# What Makes an Antibody Fv Better Against a DUF1161 Domain-Containing Protein?

Target, a DUF1161 domain-containing protein from Pseudomonadota: MRKLLLVLIPCGAAFAGSLDMSTLACKNLKINSATTLSDIQNNCVIKKQETAKGLYEVEFVNDATKKEVTCSFPSNDPKALLNSCK

Starting antibody Fv, VH then VL, each numbered sequentially along its own chain: VH: QVQLVQSGAEVKKPGASVKVSCKASGYTFTDYLINWVRQAPGQGLEWMGWINPEFGNTNYAQKVQGRVTMTADTSTSTAYMDLRSLRSDDTAVYYCARLPMISGGGSSPGIDVWGQGTTVTVSS VL: DIVMTQTPLSLSVTPGQPASISCKSSQSLLNYDGKNKLYWYLQKPGQPPQLLIYEASNRFSGVPDRFSGSGSGTDFTLKISRVEAEDVGIYYCMQDKDFPATFGQGTKVEIK

Backbone model:
């Protein structure tokens, strides 16, 4: 069984590949399927947040790679769980 | 038992560099950030930066940005702090200290275990 | 940077008496999850700092229950219900809500 890299591949989107969640971190936060919206808001450098097509999207800097990543959540509830990242 | 053991005292001249080591034992090295904190004689504590040993990424305090390099060797569970272009006001005790990585919703004790400190004296 | 201000800077205490140390931050340390990113450390003479209280009010493992932390937002307090000889040293508050992490200037506690 592979490492539990539950890559929440965006539905209906044609991707060249899945984002490797194992390198996704902000400060001492490891970002995974248990990550909440508030975890991202508390620990990451946020570039942009907005509702898009029924999802709440957050763009932030991945400290591990210094590159920007966008993750979606089902709502703007602080306890909303991570849906997917691109 | 959890330990961070640092290299010994250093005496340096202005303009030189110093590299302090911090050997971790008793825990999974890649589960923690390593912070570096210094304390000038008779002064308080000053955070210098952290390194994530798993990925090698760092965050440096602005005051030392450009003069410091923090590295980690996961095969030896050892973190390093290299401070260049030393000045007399870099005279301090330098500490490494660990900060647990957390997963979503987790509580964090913050910086919980400190090395014994390394005295660096910069004098002409 | 978040400035941390401790009062008093020095405290002389009769053994067995209580002590109280204030820490004020220039910005709220309260995170979105309701946790305050405020920590208390004791640095005994000749030793590295050791963690006493995390997230404002939680005692770290092995810390005696005579130590307690309270407060939220910008105002925090460390209390020692009965000061003992081994409690001598310099107490620091620290925040890691925003990096750079910052420390108060320290409160020296000594026995008179």
């Amino acid at each position: 069984m592979r490492k539990l890299l539950l890559v929440l591949i965006p539905c209906g989107a044609a991707f060249a590949g899945s984002l490797d969640m194992s390198t996704l971190a902000c400060k001492n936060l490891k970002i995974n399927s248990a990550t909440t919206l508030s975890d991202i808001q508390n620990n990451c450098v946020i570039k942009k947040q907005e509702t898009a097509k029924g999802l709440y999207e957050v763009e932030f800097v991945n400290d591990a790679t210094k590159k920007e990543v966008t993750c979606s959540f089902p709502s703007n509830d602080p306890k909303a769980l991570l849906n997917s990242c691109k | 038992q959890v330990q961070l053991v640092q290299s010994g005292a250093e005496v340096k001249k202005p303009g030189a560099s110093v590299k302090v080591s911090c050997k971790a034992s008793g825990y999974t090295f890649t589960d923690y950030l390593i912070n570096w904190v210094r304390q000038a004689p008779g002064q308080g504590l000053e955070w210098m930066g952290w390194i994530n040993p798993e990925f090698g990424n760092t965050n440096y305090a602005q005051k030392v940005q450009g003069r410091v390099t923090m590295t980690a060797d996961t095969s030896t569970s050892t973190a390093y702090m290299d401070l260049r272009s030393l000045r007399s006001d870099d005279t301090a005790v330098y500490y490494c200290a660990r900060l647990p990585m957390i997963s979503g919703g987790g509580s964090s004790p913050g910086i919980d275990v400190w090395g014994q400190g390394t005295t660096v004296t910069v004098s002409s | 940077d978040i400035v941390m201000t401790q009062t008093p800077l020095s405290l002389s205490v009769t053994p067995g008496q209580p002590a109280s140390i204030s820490c004020k931050s220039s910005q709220s340390l309260l995170n979105y999850d309701g946790k305050n990113k405020l920590y208390w450390y004791l640095q005994k003479p000749g030793q590295p700092p050791q963690l006493l209280i995390y997230e404002a009010s939680n005692r770290f493992s092995g810390v005696p229950d005579r130590f307690s932390g309270s407060g939220s937002g910008t105002d925090f307090t460390l209390k020692i219900s009965r000061v003992e000889a081994e409690d001598v040293g310099i107490y620091y508050c620290m925040q890691d809500k925003d990096f750079p992490a910052t420390f108060g200037q320290g409160t020296k506690v000594e026995i008179k």

The structures are computed models, and every effect on binding described here comes from a computed interface score, not from an experiment.

## VH Leu33Tyr

Q: VH Leu33, in CDR-H1, packs against target Lys27 and Asn28. What happens when the edit Leu33Tyr puts a larger aromatic ring with a hydroxyl there?

A: The edit is expected to hurt badly, and the starting design stays the running best. The model finds no dependable placement for Tyr33, so there are no new contacts to reason from, and the cause stays open.

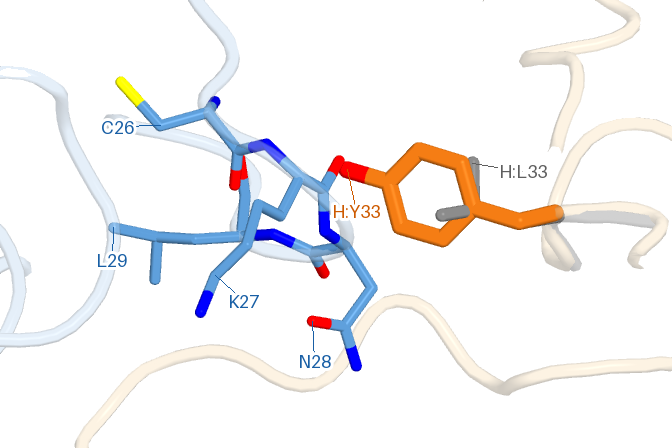
VH Leu33Tyr beside target Lys27 and Asn28, with the variant laid onto the earlier design's pose; the old side chain is gray, the new one orange and the target's residues blue. Only one of the repeated predictions is pictured each time, with dashes for its possible hydrogen bonds; the text counts only contacts that most of the models share.

## VH Phe55Val and VH Ser108Arg

Q: In CDR-H2, VH Phe55 packs on target Ser22, Thr23 and Ala64. In CDR-H3, VH Ser108 makes only marginal contact with target Asn28. What do Phe55Val and Ser108Arg do together?

A: The pair is predicted to be harmless, neither better nor worse, and is not carried forward. Val55 still packs on Thr23 and Ala64, while Arg108 finds no lasting partner. Elsewhere, VL Asp96 gains a salt bridge with target Lys27, but VH Asp31 loses its own with target Lys30. Gains and losses may roughly cancel.

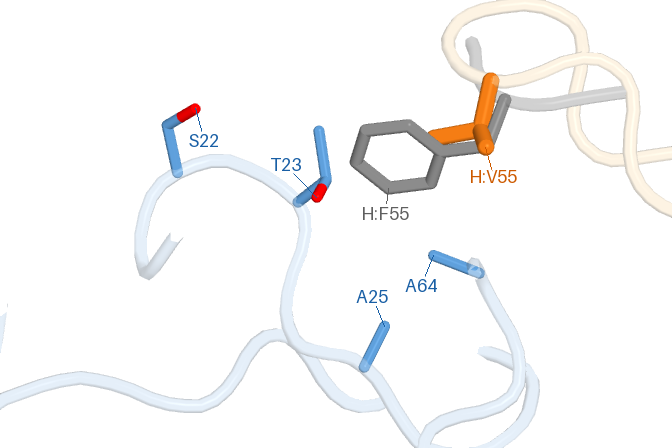
VH Phe55Val, drawn with target Ser22, Thr23, Ala25 and Ala64.

## VH Gly105Tyr

Q: VH Gly105, in CDR-H3, has no side chain, but its backbone hydrogen-bonds to target Asp39. Does Gly105Tyr profit from an added ring?

A: This design is predicted to be harmful, so the running best is unchanged. Tyr105 keeps the backbone hydrogen bond and even packs on target Thr36. The contacts do not explain the decline.

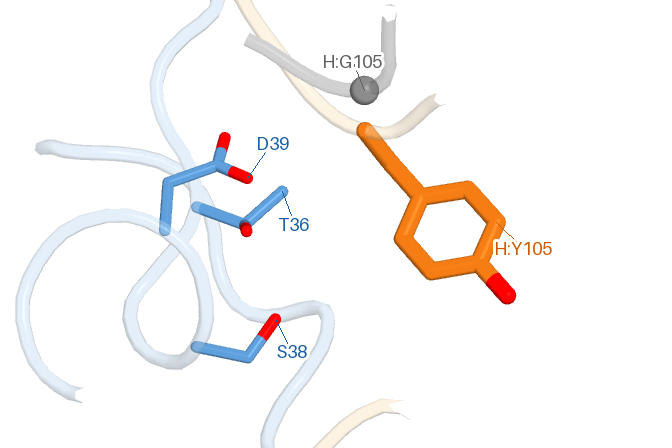
VH Gly105Tyr, drawn with target Thr36, Ser38 and Asp39.

## VH Glu54Ala, VL Tyr32Thr and VL Phe99Leu

Q: VH Glu54, in CDR-H2, lies at the edge of contact with target Lys30. VL Tyr32, in CDR-L1, packs on target Ser38 and hydrogen-bonds through its backbone to target Asn42. VL Phe99, in CDR-L3, packs on target Lys27. What if all three become smaller, as Ala, Thr and Leu?

A: Together they are expected to help, and all three edits enter the running best. Thr32 hydrogen-bonds to Asn42 through its side chain, while Ala54 and Leu99 hold no steady contact. VL Asp96 now reaches Lys27 with both a backbone hydrogen bond and a salt bridge. That pairing of opposite charges may contribute, but no single edit can be credited.

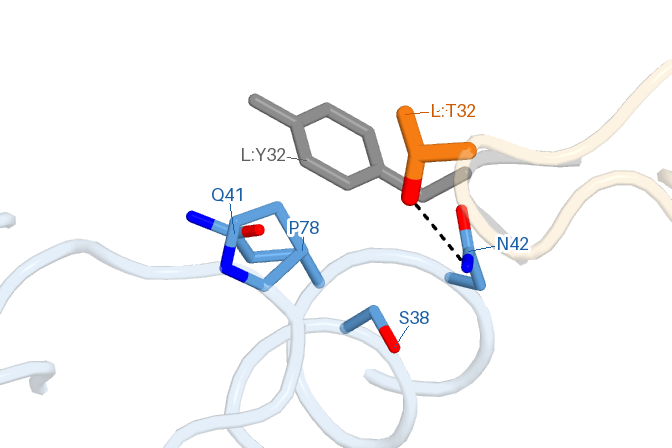
VL Tyr32Thr, drawn with target Ser38, Gln41, Asn42 and Pro78.

## VH Pro100Val and VH Ile102Phe

Q: Both residues sit in CDR-H3. VH Pro100 makes a backbone hydrogen bond to target Asn28; VH Ile102 pairs backbone to backbone with target Asn28 and Lys30 and packs on target Leu29. Can the loop take Pro100Val with Ile102Phe?

A: The prediction is strongly harmful, and neither edit is kept. No trustworthy position emerges for either new residue. Phe is bulkier than Ile and may crowd this close-fitting stretch, though the two edits are not separated.

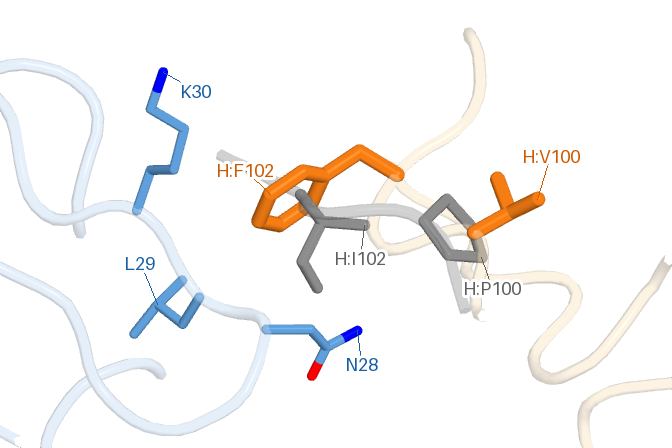
VH Ile102Phe and VH Pro100Val near target Asn28, Leu29 and Lys30, with the variant laid onto the earlier design's pose.

## VH Leu33Trp and VH Leu99Gln

Q: VH Leu33 packs on target Lys27 and Asn28, and VH Leu99, in CDR-H3, packs on target Asn28. How does the design fare with Leu33Trp and Leu99Gln?

A: Much worse, by prediction; the running best stands. Neither new side chain settles into a believable position. Gln99 swaps an apolar side chain for a polar one, which may weaken packing, but Trp33 could equally be responsible.

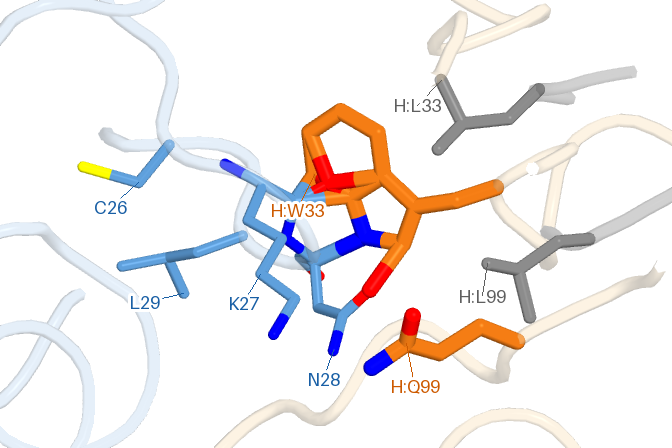
VH Leu33Trp and VH Leu99Gln, drawn with target Cys26, Lys27, Asn28 and Leu29.

## VH Ile102Leu and VL Asp96Ser

Q: VH Ile102 packs on target Leu29 besides its backbone pairing with Asn28 and Lys30. VL Asp96, in CDR-L3, holds target Lys27 by a backbone hydrogen bond and a salt bridge. What follows from Ile102Leu plus Asp96Ser?

A: The combination is expected to hurt, and it is set aside. Leu102 keeps the backbone pairing and packs on Asn28 and Leu29. Ser96 keeps its backbone hydrogen bond but, being uncharged, cannot form the salt bridge. That loss is a plausible reason, not an isolated one.

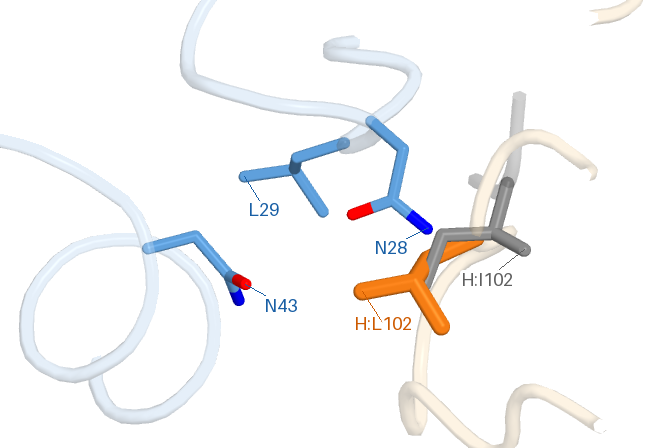
VH Ile102Leu, drawn with target Asn28, Leu29 and Asn43.

## VH Gly104Tyr

Q: VH Gly104, in CDR-H3, skims target Leu29, Lys30, Ala34, Thr35 and Asp39 without packing firmly on any. Would Gly104Tyr turn that proximity into grip?

A: It is predicted to be harmful, and Gly104 stays. Tyr104 only grazes Leu29 and Asp39, and neighbouring VH Ser103 loses its hydrogen bond to target Asn32. A large ring may simply be hard to accommodate here.

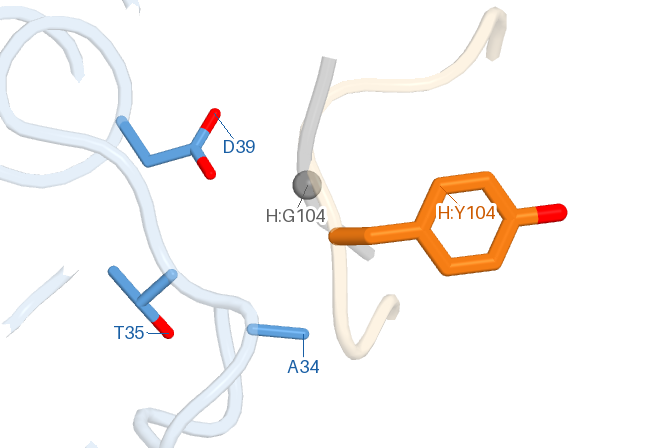
VH Gly104Tyr, drawn with target Ala34, Thr35 and Asp39.

## VH Thr58Ser, VH Ile102Ala and VL Asp33Gly

Q: VH Thr58, in CDR-H2, lightly touches target Lys66. VH Ile102 packs on target Leu29 and pairs through its backbone with Asn28 and Lys30. VL Asp33, in CDR-L1, sits near target Asp39, a like charge. What do Thr58Ser, Ile102Ala and Asp33Gly do together?

A: This design is expected to hurt severely, so nothing carries over. Ala102 retains the backbone hydrogen bonds but no longer packs on Leu29; its smaller side chain is a likely contributor. Ser58 loses its light touch, and Gly33 removes the like charge without rescuing the design.

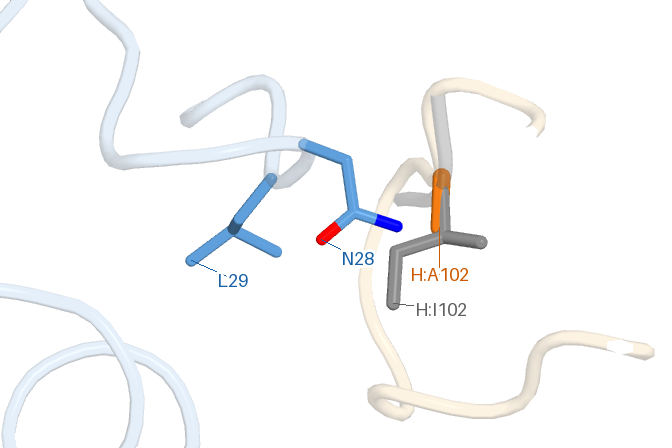
VH Ile102Ala, drawn with target Asn28 and Leu29.

## VH Phe55Asp, VH Pro100Asn and VH Met101Asn

Q: In the running best, VH Phe55 packs on target Thr23 and Ala64, VH Pro100 hydrogen-bonds through its backbone to target Asn28, and VH Met101, in CDR-H3, packs on target Asn28 and Lys30. Can Phe55Asp, Pro100Asn and Met101Asn replace them?

A: The forecast is a large loss, and the running best holds. None of the three is placed with any certainty. Charged or polar groups replace apolar ones throughout, which probably costs packing, though the share of each is unknown.

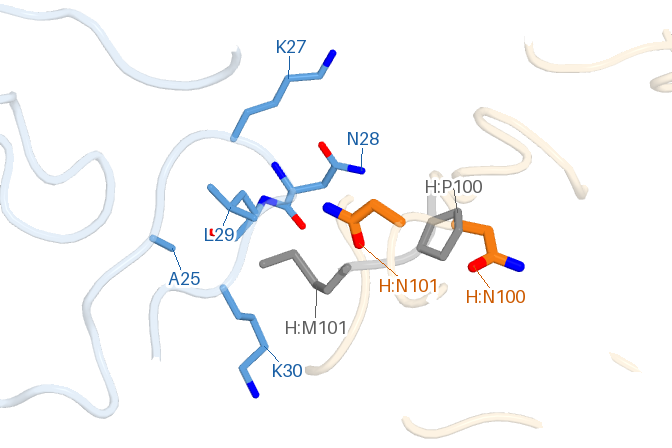
VH Met101Asn and VH Pro100Asn near target Ala25, Lys27, Asn28, Leu29 and Lys30, with the variant laid onto the earlier design's pose.

## VH Leu33Gly and VH Trp50Gln

Q: VH Leu33 packs on target Lys27 and Asn28; VH Trp50, in CDR-H2, also packs on Lys27. What remains after Leu33Gly and Trp50Gln?

A: Very little, it seems: the pair is predicted to be severely harmful and is dropped. The modelled interface is no longer reliable at either position. Gly has no side chain to pack and Gln no aromatic ring, so lost cover over Lys27 is a reasonable inference.

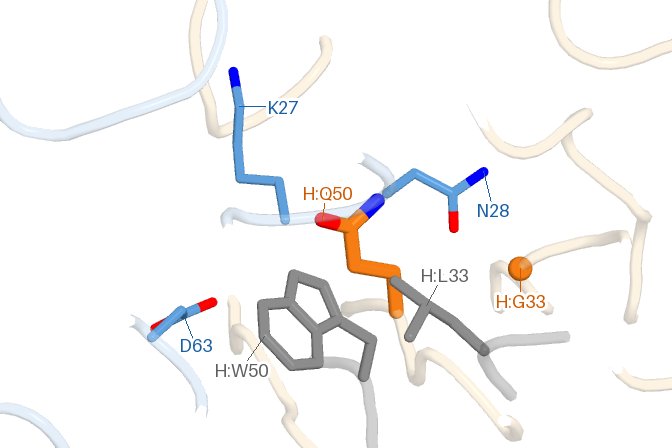
VH Leu33Gly and VH Trp50Gln, drawn with target Lys27, Asn28 and Asp63.

## VH Asn57Leu and VH Gly104Glu

Q: VH Asn57, in CDR-H2, hydrogen-bonds through its side chain to the backbone of target Asp63 and packs on Asp63 and Ala64. VH Gly104 lies close to several target residues, including Lys30 and Asp39. How do Asn57Leu and Gly104Glu fare?

A: They are expected to hurt badly together, and the running best is untouched. Neither residue gets a secure modelled position. Leu57 cannot make a side-chain hydrogen bond, which may matter, but Glu104 is not ruled out as the cause.

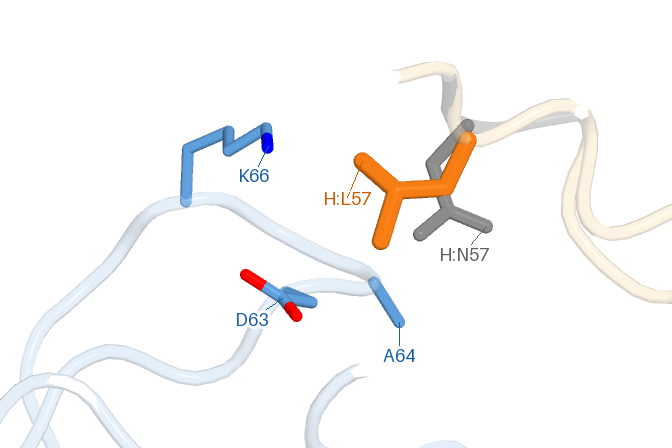
VH Asn57Leu near target Asp63, Ala64 and Lys66, with the variant laid onto the earlier design's pose.

## VL Asp33Tyr

Q: VL Asp33 places a negative charge near target Asp39, also negative. Does Asp33Tyr relieve the clash of charges?

A: The edit is predicted to be harmful all the same, and Asp33 remains. Tyr33 hydrogen-bonds to target Thr36 and Asp39 and packs on Ser38 and Asp39. These look like gains, so the contacts leave the result unexplained.

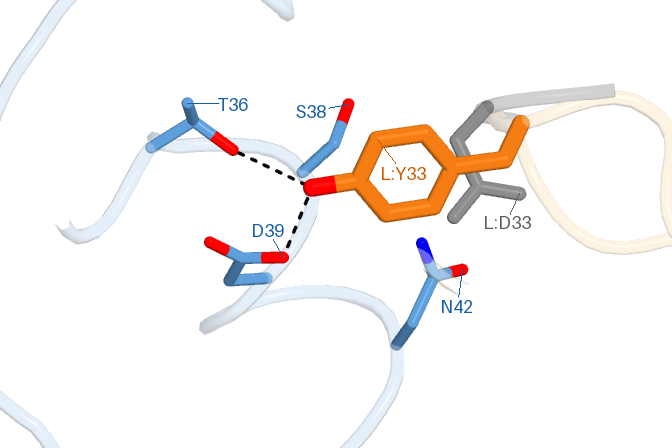
VL Asp33Tyr, drawn with target Thr36, Ser38, Asp39 and Asn42.

## VH Ser103Val

Q: VH Ser103, in CDR-H3, hydrogen-bonds to target Asn32. What if Ser103Val trades that polar group for an aliphatic one?

A: The edit is expected to help, and it joins the running best. Val103 packs on target Lys30, while VH Phe55 adds packing on target Ala25 and VH Met101 on target Leu29. Extra apolar contact may outweigh the lost hydrogen bond.

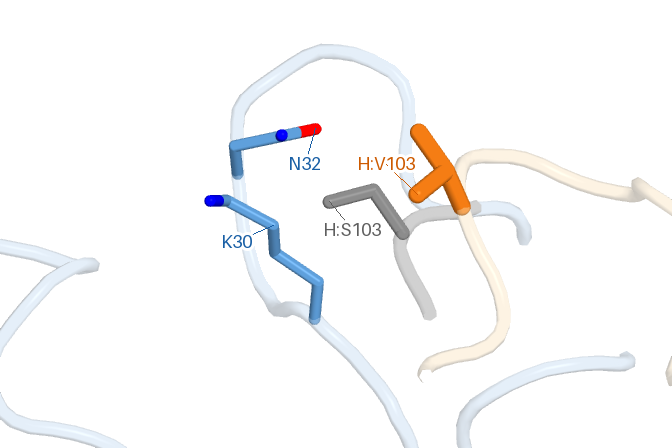
VH Ser103Val, drawn with target Lys30 and Asn32.

## VH Leu33Tyr and VH Phe55Leu

Q: VH Leu33 packs on target Lys27 and Asn28, and VH Phe55 packs on target Thr23, Ala25 and Ala64. In the present running best, what does Leu33Tyr do alongside Phe55Leu?

A: The pair is predicted to be helpful, and both edits are adopted. Tyr33 keeps Leu33's packing and adds a side-chain hydrogen bond to the backbone of Lys27, a likely benefit. Leu55 still packs on Thr23 and Ala64. Some packing by VH Met101 and Val103 is lost. Leu33Tyr alone fared badly in the starting design, so its value appears to depend on its surroundings.

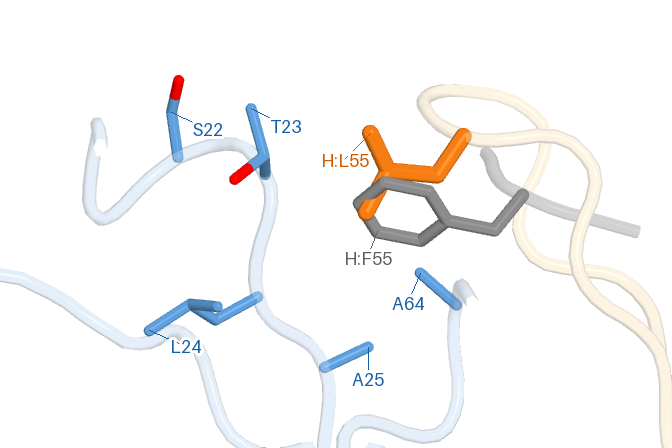
VH Phe55Leu, drawn with target Ser22, Thr23, Leu24, Ala25 and Ala64.

## The best design

The last running best is the overall best, predicted to be far better than the start. It carries VH Leu33Tyr, Glu54Ala, Phe55Leu and Ser103Val, with VL Tyr32Thr and Phe99Leu.

Final design, VH then VL: VH: QVQLVQSGAEVKKPGASVKVSCKASGYTFTDYYINWVRQAPGQGLEWMGWINPALGNTNYAQKVQGRVTMTADTSTSTAYMDLRSLRSDDTAVYYCARLPMIVGGGSSPGIDVWGQGTTVTVSS VL: DIVMTQTPLSLSVTPGQPASISCKSSQSLLNTDGKNKLYWYLQKPGQPPQLLIYEASNRFSGVPDRFSGSGSGTDFTLKISRVEAEDVGIYYCMQDKDLPATFGQGTKVEIK

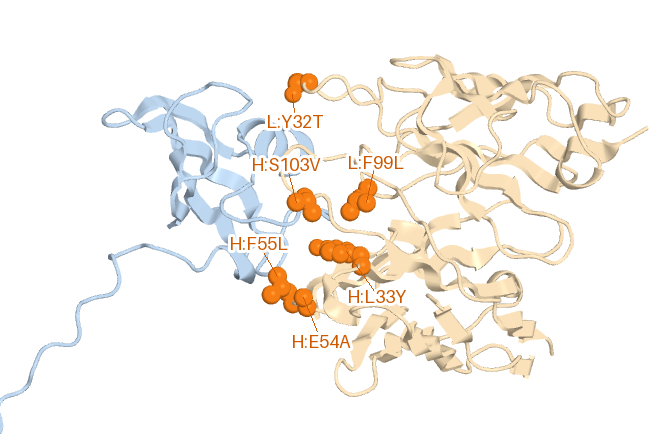
The whole final complex, with the target pale blue, the binder pale orange and the side chains that differ from the start as orange spheres.

## What this target wants from a binder

The predictions favor a CDR-H3 that runs along target Asn28, Leu29 and Lys30. Ile102 is best left alone: Phe, Leu and Ala all appear in weaker designs, though always with other edits. Apolar Leu99, Pro100 and Met101 also look worth keeping, with the same caution. Gly104 and Gly105 should stay small, since Tyr alone is predicted to hurt at either. At position 103, aliphatic Val is favored over Ser.

Around target Lys27, the predictions favor aromatic Trp50 and, in the final setting, Tyr33. Near target Thr23 and Ala64, position 55 accepts a modest apolar side chain, Val or Leu as well as Phe; Asp appears only in a failing combination. Asn57, beside target Asp63, is a sensible polar residue to retain.

On VL, Thr32 suits target Asn42, and Asp96 and Lys97 reach Lys27 through their backbones. An acid at 96 can also pair with that lysine's charge, but this salt bridge is absent from the final model, so its worth is uncertain. Asp33 is better kept than changed to Tyr, despite the nearby like charge.

Avoid bulk at the CDR-H3 glycines and polar swaps at its apolar contacts, and retest an edit when its surroundings change.